Student: The target is cytochrome c from an uncultured Thiotrichaceae bacterium: MMKIWKILLATLLLLPGYAGAESEPATNEENEAMTISLDSPYDFDETVQTLRSVIEAHNFRTFPDRFLEQGLIDELSVNQRQLSIRFCNFNKLYEALKMEPRLGVLLPCAITVMENEDGDVKLVTANIKAMSRLFDNDQISDLMTELQDSYEAILEEVTF

The starting nanobody, numbered sequentially, is: QVQLVESGGGLVQAGGSLRLSCAASGSTSGIYTMGWYRQAPGKQREVVATSSRSGSTRYADSVKGRFTISRDNDKNTVDLQMNNLKPEDTADYYCRASKLLPSGTSDTYWGQGTQVTVSS

Tutor: All the structures and outcomes here are computed predictions, unverified by measurement.

Student: In the binder, CDR1's Y32 touches target L38 and E156 and hydrogen-bonds to the D39 backbone, while CDR2's S56 touches target F160. Does Y32->S with S56->Y help or hurt?

Tutor: It hurts predicted binding. The pose shifts: S32 hydrogen-bonds to target E156, and Y56 meets target A57 and E157. Target F160 trades binder S52 and R58 for Y37 and R96, and a backbone bond to target S37 disappears. Either substitution could be responsible.

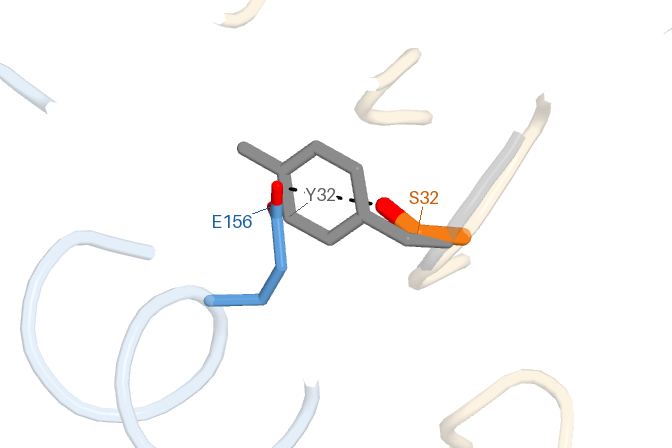
Y32->S near target E156, with the old binder overlaid on the new pose (old side chain gray, new orange, target blue). Here and below, any dashes link polar atoms that lie close in one sampled model; the text goes by what most predictions agree on, which may be fewer bonds.

Student: Binder T33 rests against target F160. How does T33->R compare with the working design?

Tutor: It probably underperforms by far, with no reliable pose. Arginine may be too long for this spot.

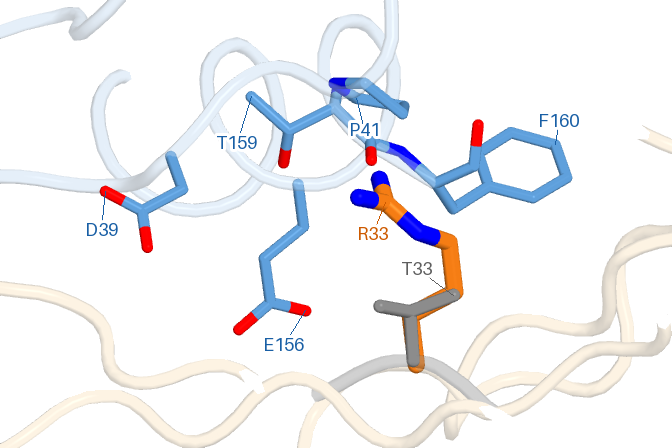
T33->R overlaid on the earlier pose, near target D39, E156 and F160.

Student: CDR2's R58 touches target F160 and hydrogen-bonds to Y42 and the E157 and F160 backbones. CDR3's D107 grazes target D39. With R58->F and D107->K, is binding stronger or weaker?

Tutor: Much weaker in the prediction, which finds no settled arrangement. Phenylalanine cannot supply arginine's hydrogen bonds, though the charge reversal may also contribute.

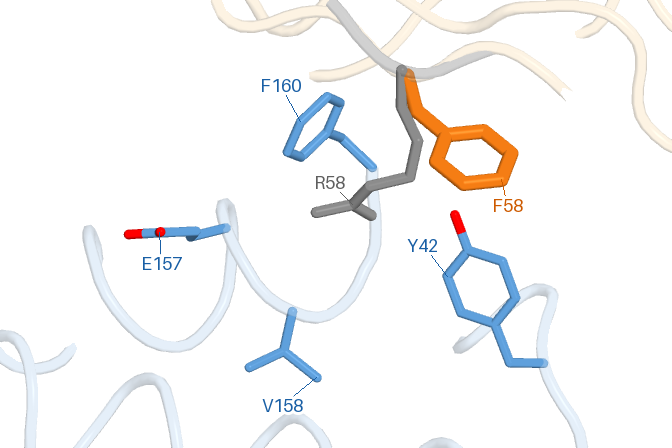
R58->F overlaid on the earlier pose, near target Y42, E157 and F160.

Student: CDR2's S52 also lies against target F160. Is S52->T an improvement or a regression?

Tutor: A predicted regression. T52 touches target E156 and F160, but binder S106 and T108 lose hydrogen bonds around target S37 and D39. The extra methyl may nudge the binder out of alignment.

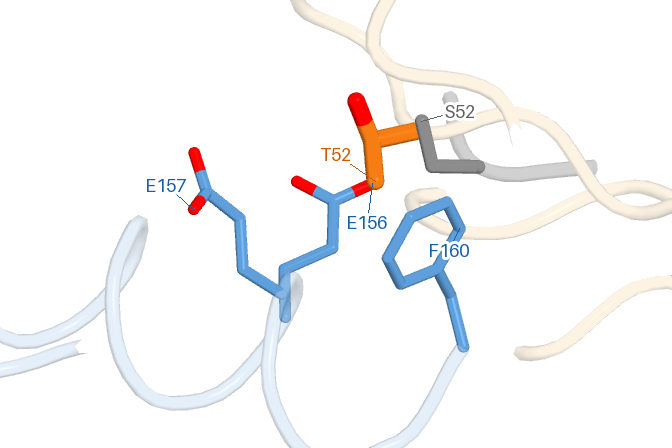
S52->T beside target E156, E157 and F160.

Student: Does R58->T, replacing the binder arginine that holds target Y42, E157 and F160, leave affinity intact?

Tutor: No, predicted affinity drops sharply, and the pose becomes uncertain. This isolates R58: threonine presumably lacks the reach and charge to engage the target's C-terminal end.

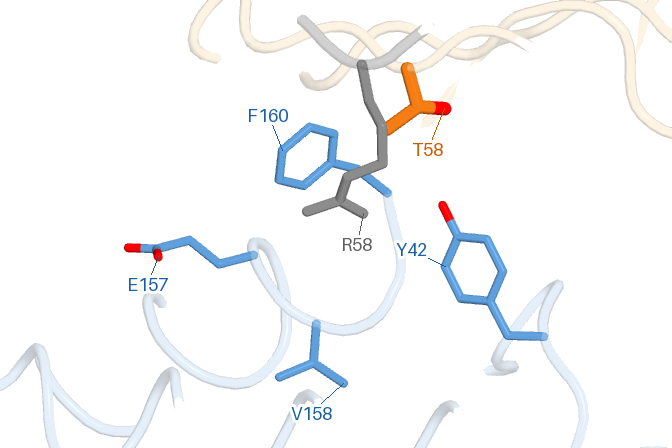
R58->T beside target Y42, E157 and F160.

Student: Binder T33 contacts target F160, and CDR3's P102 brushes target N31 and A33. How do T33->N and P102->Y alter the interaction?

Tutor: The modelled interaction is greatly diminished, without a dependable pose. Asparagine may pack poorly, or losing proline may loosen the loop; the two effects cannot be separated.

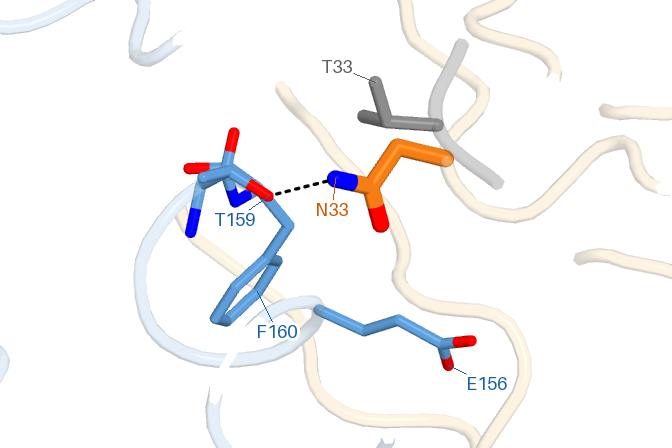
T33->N beside target E156, T159 and F160.

Student: Binder R58 bonds to target Y42, E157 and F160, and CDR3's T108 to target D39. Does R58->T with T108->Y help or hurt?

Tutor: It is predicted to hurt badly, leaving the binder's placement unresolved. R58->T does that alone, so we learn only that tyrosine offers no rescue.

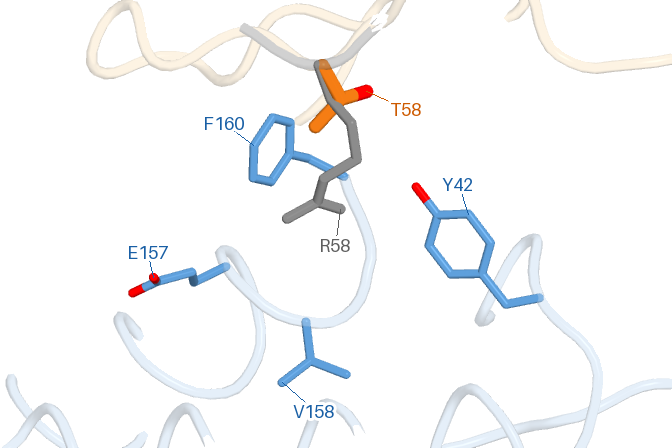
R58->T overlaid on the earlier pose, near target Y42, V158 and F160.

Student: S52->G removes a binder side chain that touches target F160. How does this candidate compare?

Tutor: It probably outperforms the working design, and replaces it. G52 hardly reaches F160, but framework Y37 now hydrogen-bonds to the target's P41 backbone. Target Y42 gains packing from binder V47 and a hydrogen bond from T50, while binder S106 loses its bond to the target's D39 backbone. Since the larger threonine does worse, extra room here may let the binder settle closer.

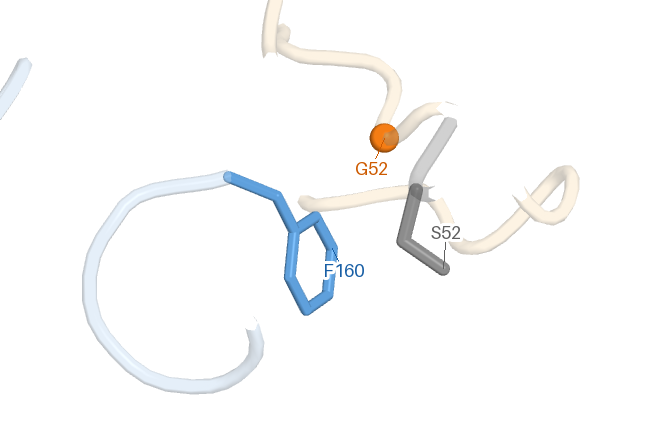
S52->G beside target F160.

Student: In CDR3, L100 sits against target I36 and L38, and T105 skims target S37. With L100->R and T105->D, is binding stronger or weaker?

Tutor: Stronger, as modelled, and both carry forward. R100 still touches L38 and adds salt bridges to target E152 and E156, while D105 only skims S37. Binder S106 gains bonds to target D39 and K122 but loses its backbone pairing with S37. Arginine plausibly suits a greasy patch bordered by acids, though this candidate cannot apportion credit.

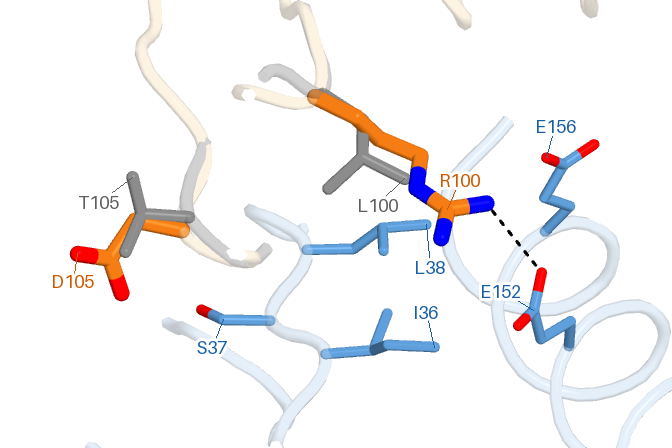
L100->R and T105->D near target S37, L38, E152 and E156.

Student: Binder S56 touches target F160, while S106 touches target L38 and hydrogen-bonds to S37, D39 and K122. Is S56->I with S106->W an improvement or a regression?

Tutor: Neither; predicted binding is on par, so the working design stays. The pose is different, with I56 against target S53, V54 and A57, and W106 against target A153 and E156. New packing may offset the lost hydrogen bonds.

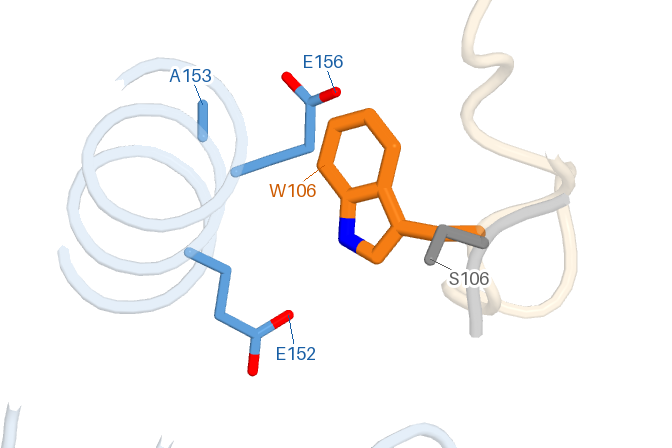
S106->W near target E152, A153 and E156, with the old binder overlaid on the new pose.

Student: Binder Y32 leans on target L38 and bonds to the D39 backbone. Does Y32->H leave affinity intact?

Tutor: No, computed affinity falls steeply, and no convincing pose emerges. Histidine is shorter and more polar, so it probably cannot provide both tyrosine's packing and the reach of its hydroxyl.

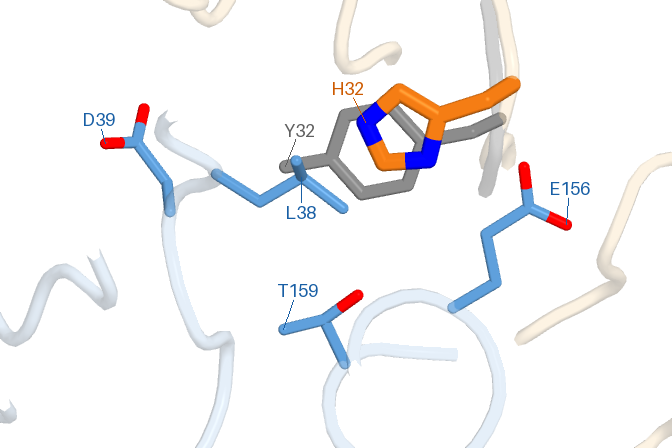
Y32->H beside target L38, D39, E156 and T159.

Student: Binder R100 touches target L38 and pairs with E152 and E156. How does R100->M alter the interaction?

Tutor: The predicted interaction is diminished. M100 makes only glancing contact with target I36 and L38, the salt bridges vanish, and binder S106 loses a bond to target K122. This suggests that charge serves better here than a hydrophobic chain alone.

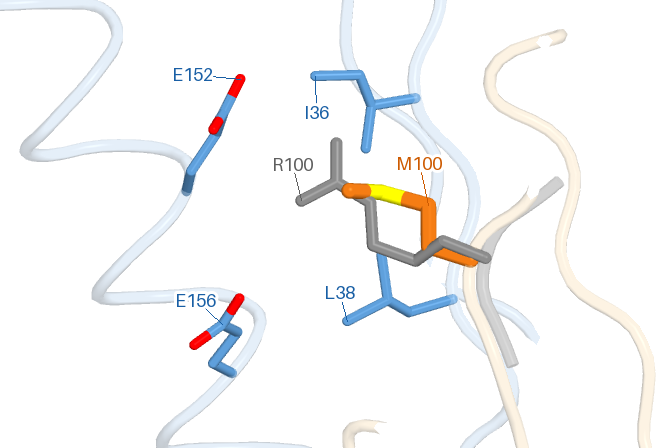
R100->M beside target I36, L38, E152 and E156.

Student: CDR2's R53 forms a salt bridge with target E156, and binder R58 holds target Y42, E157 and F160. Does R53->P with R58->A help or hurt?

Tutor: It hurts severely in the prediction, with no trustworthy pose. That fits the other R58 replacements, although proline also removes a charge and may distort CDR2.

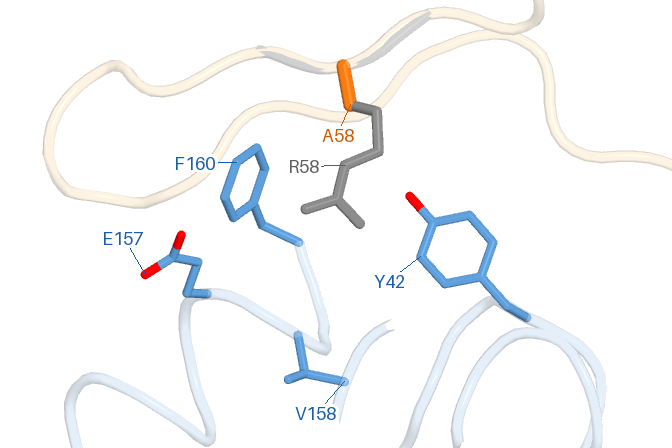
R58->A overlaid on the earlier pose, near target Y42, E157 and F160.

Student: R96, at the base of CDR3, touches target P41 and hydrogen-bonds to the S40 backbone. How does R96->F compare with the working design?

Tutor: It probably outperforms it, and is kept. F96 retains the P41 contact without the hydrogen bond. Binder V47 now reaches P41 too, T33 bonds to the target's T159 backbone, and binder G104 gains a bond to target S37. Binder R100 loses its bridge to target E156, and S106 a bond to target S37. An aromatic ring against proline may simply fit better.

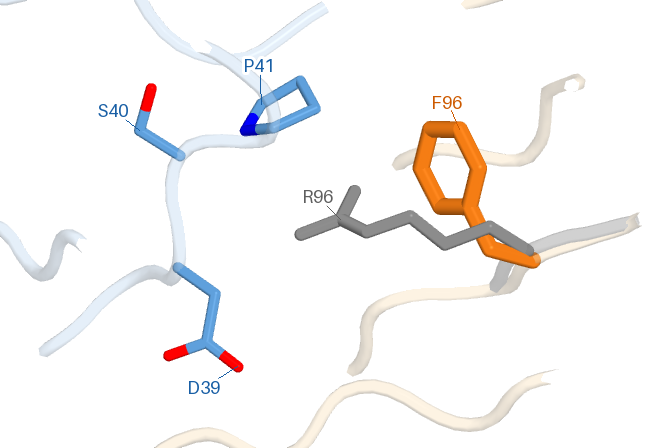
R96->F beside target D39, S40 and P41.

Student: Binder Y32 contacts target L38 and D39. CDR2's T50 hydrogen-bonds to target Y42 and both touches F160 and bonds to its backbone. With Y32->V and T50->Y, is binding stronger or weaker?

Tutor: It is expected to be far weaker, with no clear pose. Valine lacks tyrosine's reach, and a ring at binder position 50 may crowd the target; either could suffice.

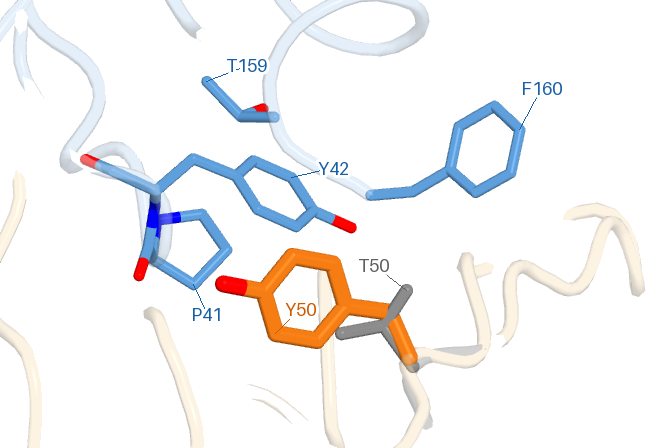
T50->Y overlaid on the earlier pose, near target P41, Y42 and F160.

Student: Which design is best overall?

Tutor: The one carrying S52->G, R96->F, L100->R and T105->D, predicted to bind far better than the start, with a confidently modelled interface: QVQLVESGGGLVQAGGSLRLSCAASGSTSGIYTMGWYRQAPGKQREVVATSGRSGSTRYADSVKGRFTISRDNDKNTVDLQMNNLKPEDTADYYCFASKRLPSGDSDTYWGQGTQVTVSS

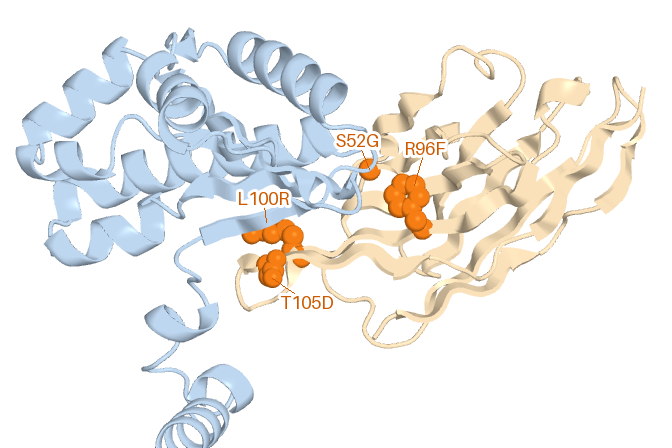
The final complex, with the target pale blue, the binder pale orange and the substituted side chains as orange spheres.

Student: What does this target want from a binder?

Tutor: Around target Y42 and F160, the predictions favor a binder with arginine at 58, compact threonines at 33 and 50, and glycine at 52. They favor phenylalanine at 96 against target P41, supported by framework Y37 and V47. Target L38 suits binder Y32 and R100, which combine packing with polar bonds, while binder R100 and R53 meet the acidic target E152 and E156. Binder G104, S106 and T108 hydrogen-bond along target S37 and D39, and binder D105 pairs with target K122, though its separate benefit is untested.

The predictions argue against replacing binder R58 or Y32, adding bulk at 33 or 52, and removing the charge at 100. Bulk at 50 is also suspect, but appears only alongside another substitution.